The target is a histidine kinase from Desulfobulbaceae, possibly a single domain of it.

Target sequence: MKDLQWNREFALEQAGEDEELLAELLELLISASGADLARIKQGYQEQDAGKMADAAHSIKGAAASLGIEEFRQTASALEQAGRSGDLAGAFALLPALEDIISQLADLK

Starting binder sequence: SLSKEERRLREKVKFVANAMFGRDGTLTSPDGAKFEIKKVENSDVPAVFVTLTIKGKKYRFYLELIDGEFVVKEL

In silico complex, binder last:
């Protein structure tokens, strides 16, 4: 597992140079990502590739806003697999997505 | 003019609304702040209400999707 890289300078700029707000937004990313991960898993259980793609899209946007490129790229790949109806391909990306989410707390 | 605290609340609400991509739902941060998102039905543009509860105090926000991003609007 590779160490997660964070463009903190970009994220801080997005937070208006407000360190406390940036920390709070990171906490919100962790919470929102956990909820979307659960939705991706539920979508797979329901054989609903569109549901998987929608939840991955949300993660992709949130990751981009906070400058976490590897997170954005992984979510984008899962979204693309879901949009194409490739349930197996989307499911195969879940371990990578989970690993990245588990590392978000270390970015603080 | 908006206070510093109100601007910070709006940024958090905007972040959550966009992270949920305007879906109905609830998000609770580790510090206990609760965000409740409700889609506005039958609107001309995608829009949501967000109710933010912090330490028992409730704040309500209205957001519209403008140029690919939910943004806080005045009612």
């Amino acid at each position: 597992m590779k160490d997660l890289q964070w463009n903190r300078e970009f994220a801080l700029e997005q937070a208006g140079e407000d360190e406390e707000l940036l920390a709070e937004l990171l906490e919100l990313l962790i919470s929102a990502s956990g909820a979307d991960l659960a939705r991706i898993k539920q979508g797979y259980q329901e054989q609903d590739a569109g549901k998987m793609a929608d939840a991955a899209h949300s993660i992709k946007g949130a990751a981009a806003s906070l400058g976490i490129e590897e997170f954005r790229q992984t979510a984008s790949a899962l979204e693309q697999a879901g949009r194409s109806g490739d349930l197996a391909g989307a499911f195969a990306l879940l371990p990578a997505l989970e690993d990245i989410i588990s590392q978000l707390a270390d970015l603080k | 003019s908006l206070s510093k605290e109100e601007r910070r609340l709006r940024e958090k609400v905007k972040f959550v609304a966009n992270a949920m991509f305007g879906r109905d739902g609830t998000l609770t941060s580790p510090d206990g702040a609760k965000f409740e998102i409700k889609k506005v039905e039958n609107s001309d543009v995608p829009a949501v209400f967000v109710t933010l509860t912090i330490k028992g105090k409730k704040y309500r926000f209205y957001l519209e999707l403008i140029d690919g991003e939910f943004v806080v609007k005045e009612l």

All structures and binding effects described here are model predictions, and experiments might show something different.

## Step 1: position 23

With R to Y at position 23, the binder is expected to bind more tightly. In this binder loop, R23 forms a salt bridge with target D36 and a hydrogen bond to target S58, but it also lies against the like-charged target R39. Y23 gives up both polar contacts, still rests on R39 and hydrogen bonds to the backbone of target A55. Binder F15 also gains contact with target A62. Relief of charge repulsion may contribute, although the contacts do not single out a cause. This variant becomes the parent sequence.

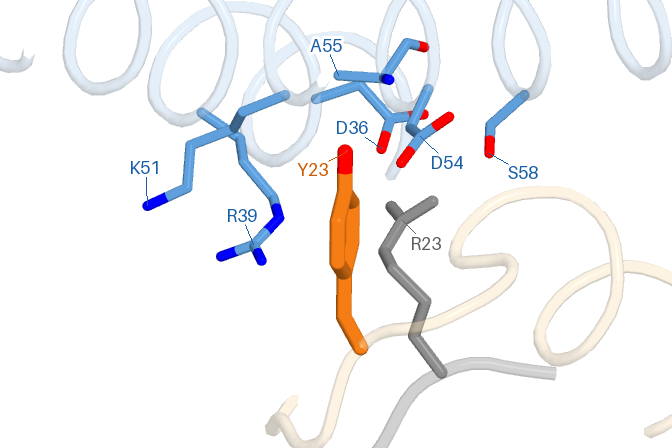
R to Y at binder position 23, with the old side chain in gray, the new one in orange and target residues, including D36, R39, A55 and S58, in blue. These views use one predicted model apiece and draw its polar contacts as dashes; a bond that most other predictions lack is treated as absent in the text.

## Step 2: positions 19 and 29

Against the parent sequence, A to Q at position 19 and S to Q at position 29 are predicted to make a better binder. The small A19, in the binder's first helix, and S29, in its first strand, hardly reach the target. Q19 lies against target A32, S58 and A62 and adds hydrogen bonds to target S33 and D36. Q29 meets target L28 and hydrogen bonds to target S31, while binder R8 and P30 lose some contacts. The longer amide side chains probably span gaps to polar partners, but their separate contributions are unknown. Both mutations are carried forward.

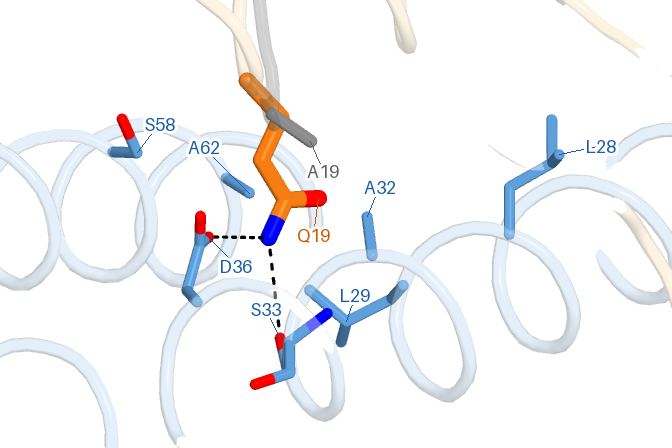
A to Q at binder position 19, with target A32, S33, D36, S58 and A62.

## Step 3: positions 8 and 27

For R to K at position 8 together with L to Y at position 27, predicted affinity is sharply down. In the parent sequence, R8 of the first helix forms salt bridges with target D18 and E20, and L27 of the first strand sits against target S31 and A32. The variant cannot be placed reliably on the target, so its contacts are unknown. Lysine may bridge the acids less well, or tyrosine may be too bulky for its site. Neither mutation is kept.

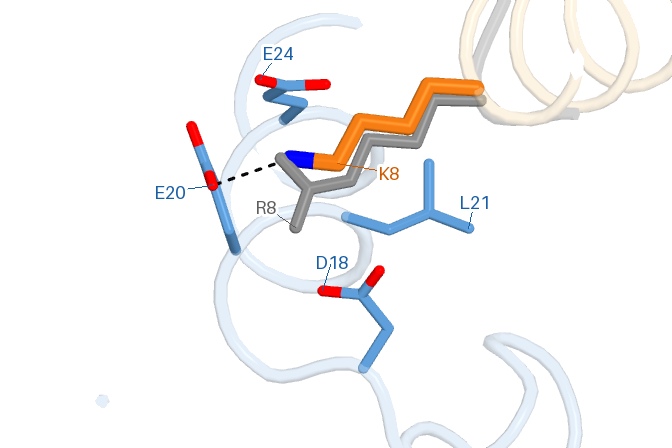
R to K at binder position 8, with target D18, E20, L21 and E24.

## Step 4: position 12

Carrying K to Y at position 12, the binder is predicted to bind far worse than the parent sequence. K12, in the binder's first helix, runs along target E24 and L28 and forms a salt bridge with E24. Y12 touches the same residues but offers E24 only a hydrogen bond. Nearby, binder R8 trades its salt bridge with target E20 for one with E24. Since packing at position 12 persists, the missing positive charge is a likely cause. K12 is retained.

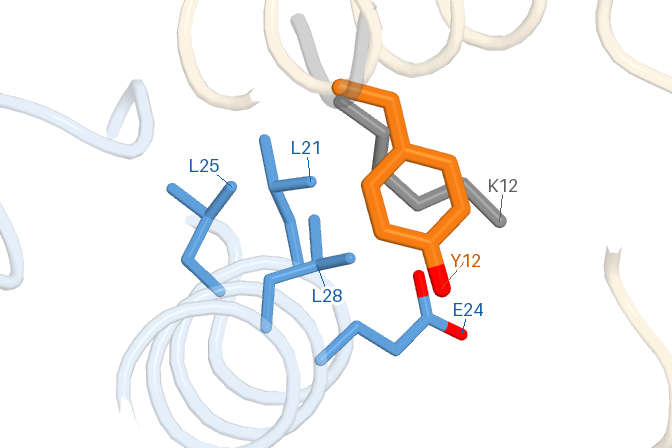
K to Y at binder position 12, with target L21, E24, L25 and L28.

## Step 5: position 23

Upon mutation of Y to H at position 23, the complex is predicted to form about as readily. In the current parent sequence, Y23 lies against target R39 and D54 and hydrogen bonds to the backbone of target D54 and A55. H23 makes no persistent contact, and the hydrogen bond from binder Q29 to target S31 also disappears. These interactions therefore seem to add little net benefit here. The parent sequence keeps Y23.

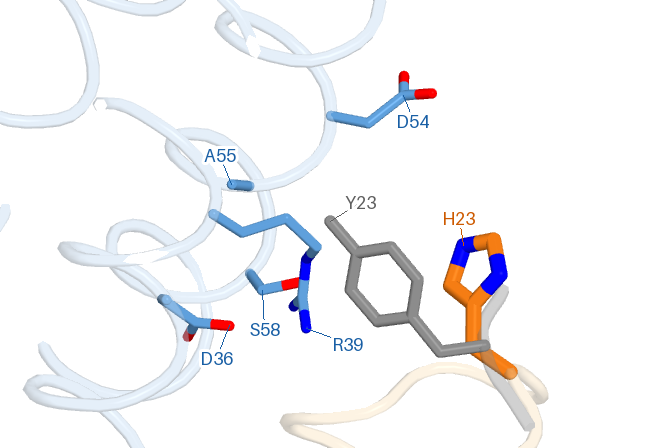
Y to H at binder position 23, with target R39, D54 and A55.

## Step 6: positions 19 and 27

Here Q to L at position 19 and L to T at position 27 are examined. Predicted binding is greatly diminished. Binder L19 fits against target L29, A32 and A62, but its hydrocarbon side chain cannot hydrogen bond to target S33 or D36. Binder T27 gains a hydrogen bond to target S31, as Q29 loses its own, and gives up leucine's packing on target S31 and A32. Either exchange could account for the decline, and both are discarded.

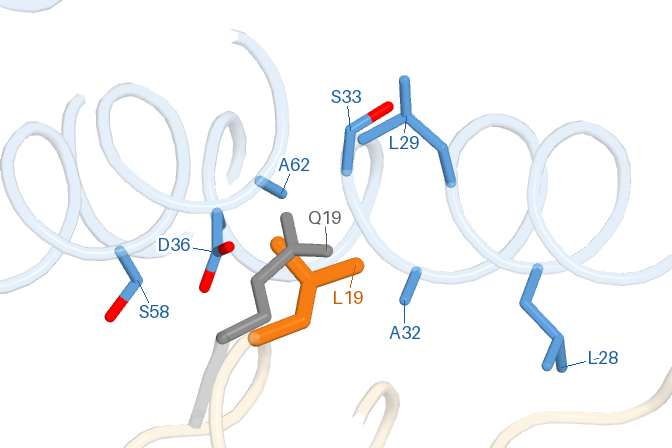
Q to L at binder position 19, with target L29, A32, S33, D36 and A62.

## Step 7: positions 19 and 29

With Q to T at position 19 and Q to H at position 29, the binder is expected to bind much less tightly. Binder T19 still touches target A32 and A62 and keeps the backbone hydrogen bond to target S58, but appears too short to reach S33 and D36. Binder H29 stays on target L28 and hydrogen bonds to target E27 in place of S31. As in step 6, the decline accompanies lost side-chain hydrogen bonds at position 19, though neither step isolates them. Both glutamines stay.

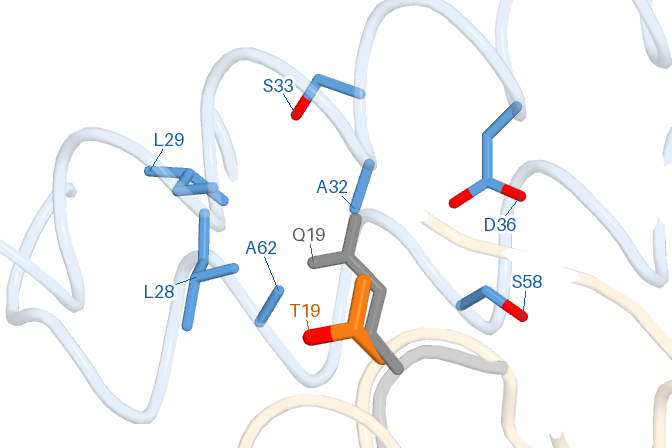
Q to T at binder position 19, with target A32, S33, D36, S58 and A62.

## Step 8: positions 21 and 23

Relative to the parent sequence, F to A at position 21 and Y to R at position 23 are predicted to yield a better binder. Binder loop residue 21 only grazes target S58, whether it is phenylalanine or alanine. The restored R23 regains its salt bridge with target D36, again beside the positive target R39, and binder R8 picks up contact with target L21.

The contacts do not readily explain this result, since replacing arginine is favorable in step 1. The preference at position 23 may depend on its surroundings, which now include binder Q19 and A21, or removing the phenyl ring may help in itself. The double mutant becomes the parent sequence.

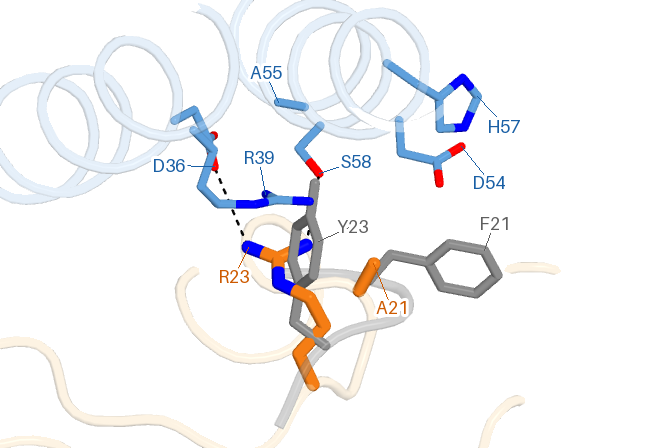
Y to R at binder position 23 and F to A at position 21, with target D36, R39, H57 and S58.

## Step 9: position 27

For L to S at position 27, computed affinity falls steeply. Binder L27 covers target S31 and A32, whereas the small serine only brushes S31. The losses extend to other binder residues: Q19 no longer hydrogen bonds to target S33, nor Q29 to target S31, and R23 stops packing against target R39. Leucine's nonpolar bulk appears to help seat the strand on this target helix. The mutation is dropped.

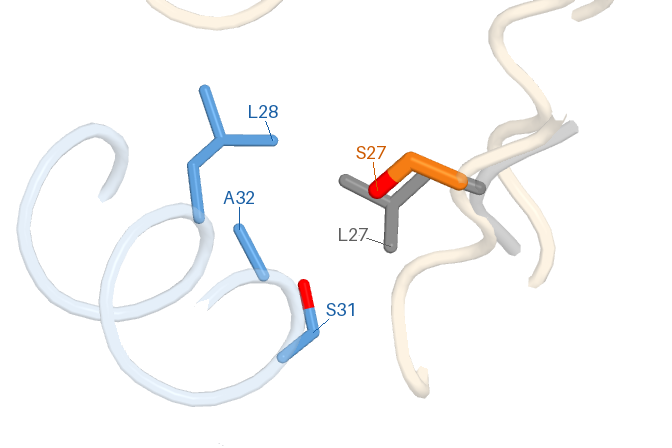
L to S at binder position 27, with target L28, S31 and A32.

## Step 10: position 19

Carrying Q to Y at position 19, the binder is modelled as binding much worse than the parent sequence. Y19 is well connected, adding contact with target I59 and hydrogen bonding to target D36 and the backbone of A32 and S33. However, binder R23 loses its salt bridge with D36 and its packing on target R39, and binder Q29 loses its hydrogen bond to target S31. The large, rigid ring may fit only at its neighbors' expense. Q19 is retained.

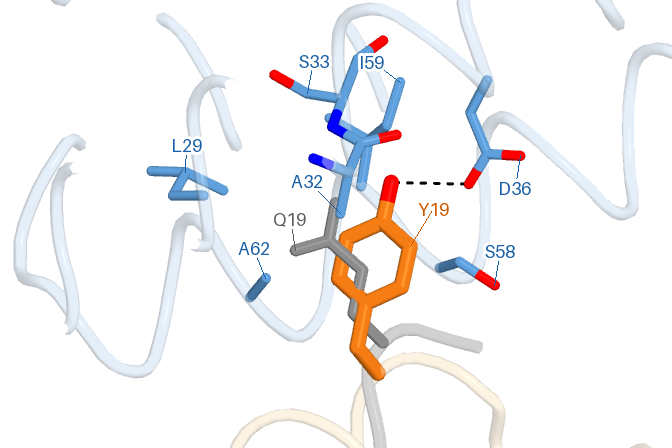
Q to Y at binder position 19, with target A32, S33, D36, I59 and A62.

## Step 11: position 12

Upon mutation of K to Y at position 12, now alongside binder A21 and R23, the complex is predicted to form far less readily. No dependable bound arrangement emerges, so the tyrosine's contacts cannot be described. The outcome agrees with step 4 and supports the inference that target E24 favors a positive partner at this position. The parent sequence is unchanged.

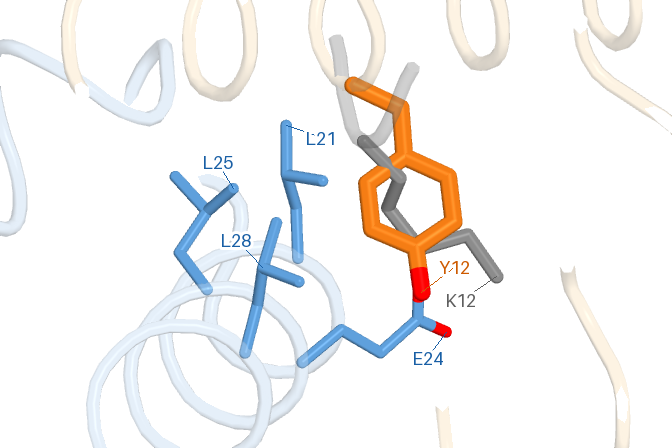
K to Y at binder position 12, shown with target L21, E24, L25 and L28.

## Step 12: positions 8 and 12

This step examines R to W at position 8 and K to H at position 12. Predicted binding is strongly reduced. Binder R8 and K12 together pair with the acidic target residues D18, E20 and E24, and both are replaced by rings carrying little or no charge. Loss of charge pairing is a plausible cause, but the variant's placement is too uncertain to check this against contacts. Neither mutation is carried forward.

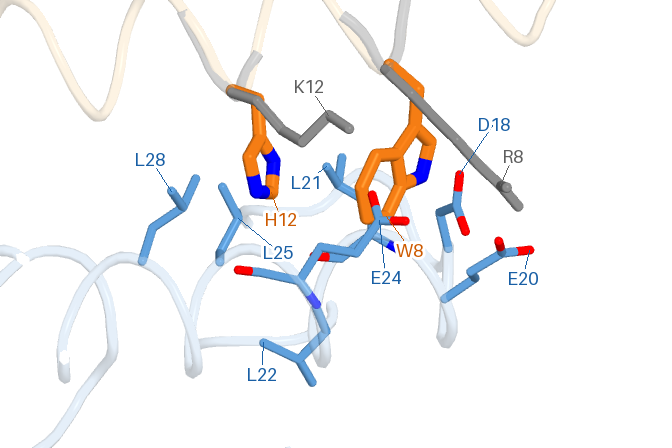
R to W at binder position 8 and K to H at position 12, with the variant laid onto the parent's pose beside target D18, E20, L21, E24 and L28.

## Step 13: positions 11 and 23

With E to D at position 11 and R to S at position 23, the binder is expected to bind less tightly. In the binder's first helix, D11 touches target L21 as E11 does. Binder S23 has no lasting contact with the target, so the salt bridge to target D36 is gone. That is the more visible change, but losing contacts at position 23 costs little in step 5, and the shorter acid at position 11 may also matter. Both mutations are set aside.

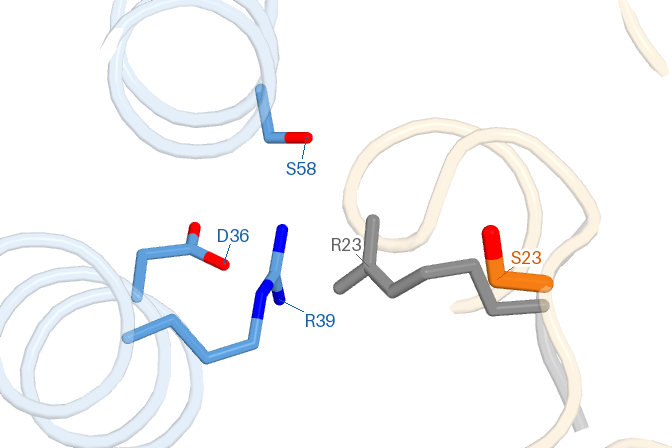
R to S at binder position 23, with target D36, R39 and S58.

## Step 14: positions 19 and 23

Against the parent sequence, Q to Y at position 19 and R to S at position 23 are predicted to leave a poorer binder. Y19 makes the same contacts as in step 10, S23 does not engage the target steadily, and binder Q29 again loses its hydrogen bond to target S31. The penalty is milder than with tyrosine alone, perhaps because binder Y19 and R23 compete for room near target D36 and serine eases the crowding. The parent sequence stands.

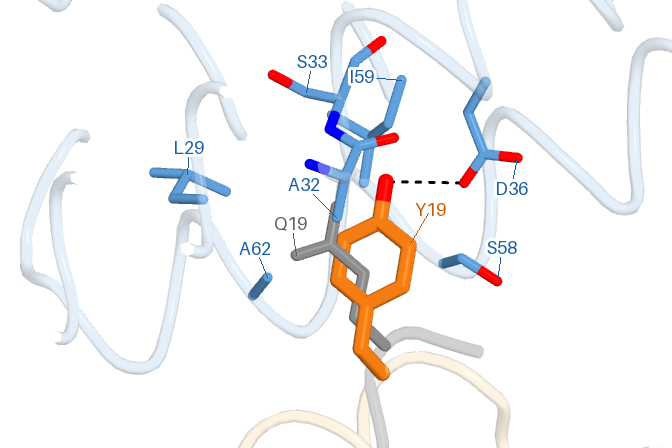
Q to Y at binder position 19, with target A32, S33, D36, S58 and I59.

## Step 15: position 27

For L to N at position 27, predicted affinity is down by a wide margin. Asparagine is close to leucine in size but polar. It hydrogen bonds to target S31 and loses the packing against target S31 and A32. Together with the serine and threonine variants, this suggests that a hydrogen bond does not replace nonpolar contact here, possibly because a polar group must shed water to make it. Binder L27 is kept.

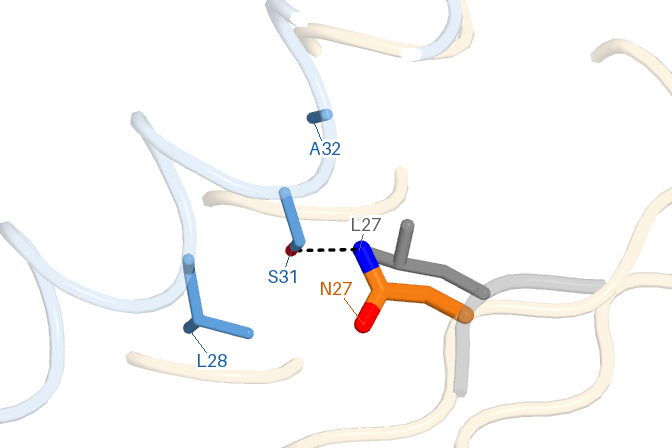
L to N at binder position 27, with target L28, S31 and A32.

## Step 16: positions 15 and 29

Carrying F to A at position 15 and Q to N at position 29, the binder is predicted to bind far worse than the parent sequence. F15 projects from the binder's first helix into a hydrophobic patch of target L25, L28, L29, A62 and L66. A15 scarcely reaches L25, and the binder shifts on the target. Binder N29 preserves the contacts with target L28 and S31, so loss of the aromatic ring is the likelier cause, although it is not tested alone. Neither mutation is adopted.

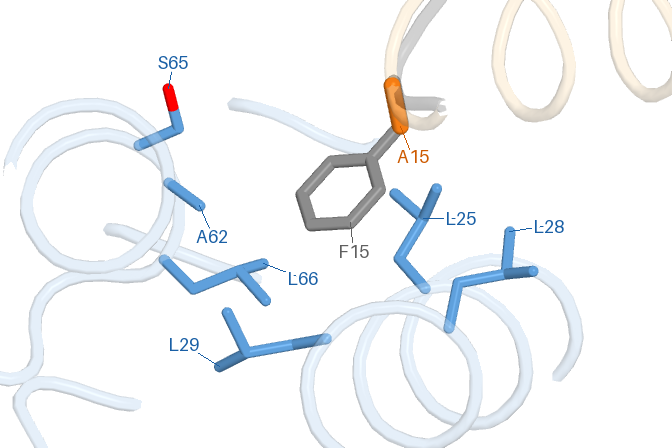
F to A at binder position 15, with target L25, L28, L29, A62 and L66.

## Step 17: positions 8 and 35

Here R to H at position 8 and F to M at position 35 are examined. Computed binding is diminished. Binder H8 still lies against target E20 and L21, but a hydrogen bond to target D18 replaces the salt bridges with D18 and E20. In the binder's second strand, F35 rests on target L28, which M35 only skims. Binder L27 also loses contact with target S31. Weaker charge pairing and looser packing may both contribute, and the parent sequence is retained.

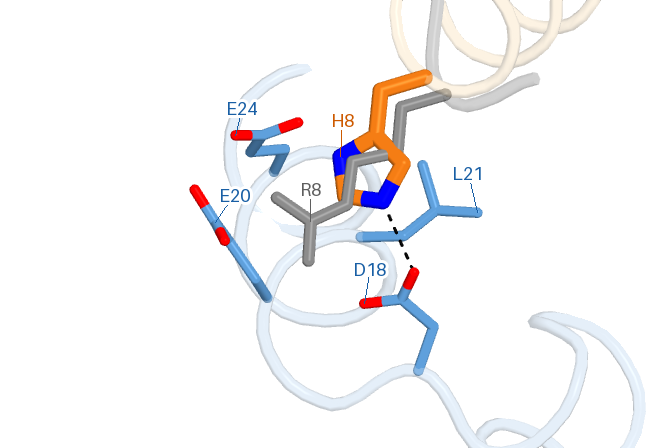
R to H at binder position 8, with target D18, E20, L21 and E24.

## The resulting design

The best design is the one from step 8, with the sequence: SLSKEERRLREKVKFVANQMAGRDGTLTQPDGAKFEIKKVENSDVPAVFVTLTIKGKKYRFYLELIDGEFVVKEL

It differs from the start by A to Q at position 19, F to A at position 21 and S to Q at position 29. It is predicted to bind far better than the starting binder, and its interface is modelled with confidence.

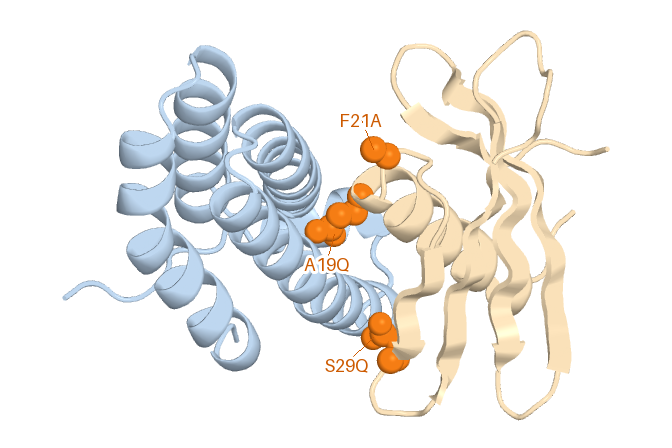
The whole final complex, with the target in pale blue, the binder in pale orange and the side chains that differ from the start as orange spheres.

## What the predictions favor

The predictions favor a hydrophobic center on the binder. It consists of a large nonpolar side chain such as F15 in the patch formed by target L25, L28, L29, A62 and L66, with binder V16 and F35 against target L28 and binder L27 over target S31 and A32. Single mutations support leucine at position 27, while the evidence for F15 and F35 comes from paired changes.

Around this center, the favored side chains are charged or polar. Binder R8 and K12 supply positive charge to target D18, E20 and E24, with the clearest evidence for K12. Glutamine is preferred at position 19, where it both packs and reaches target S33 and D36. Binder Q29 adds contact with target L28 and S31, though its hydrogen bond seems dispensable. In the binder loop, A21 with R23 is the best combination tried, but the preference at position 23 appears to depend on context.

The predictions argue against small or polar residues at position 27, uncharged rings at positions 8 and 12, a truncated side chain at position 15, and leucine, threonine or tyrosine in place of Q19. A new hydrogen bond is generally a poor trade on this target when it costs nonpolar packing at the center or a salt bridge to the acidic patch.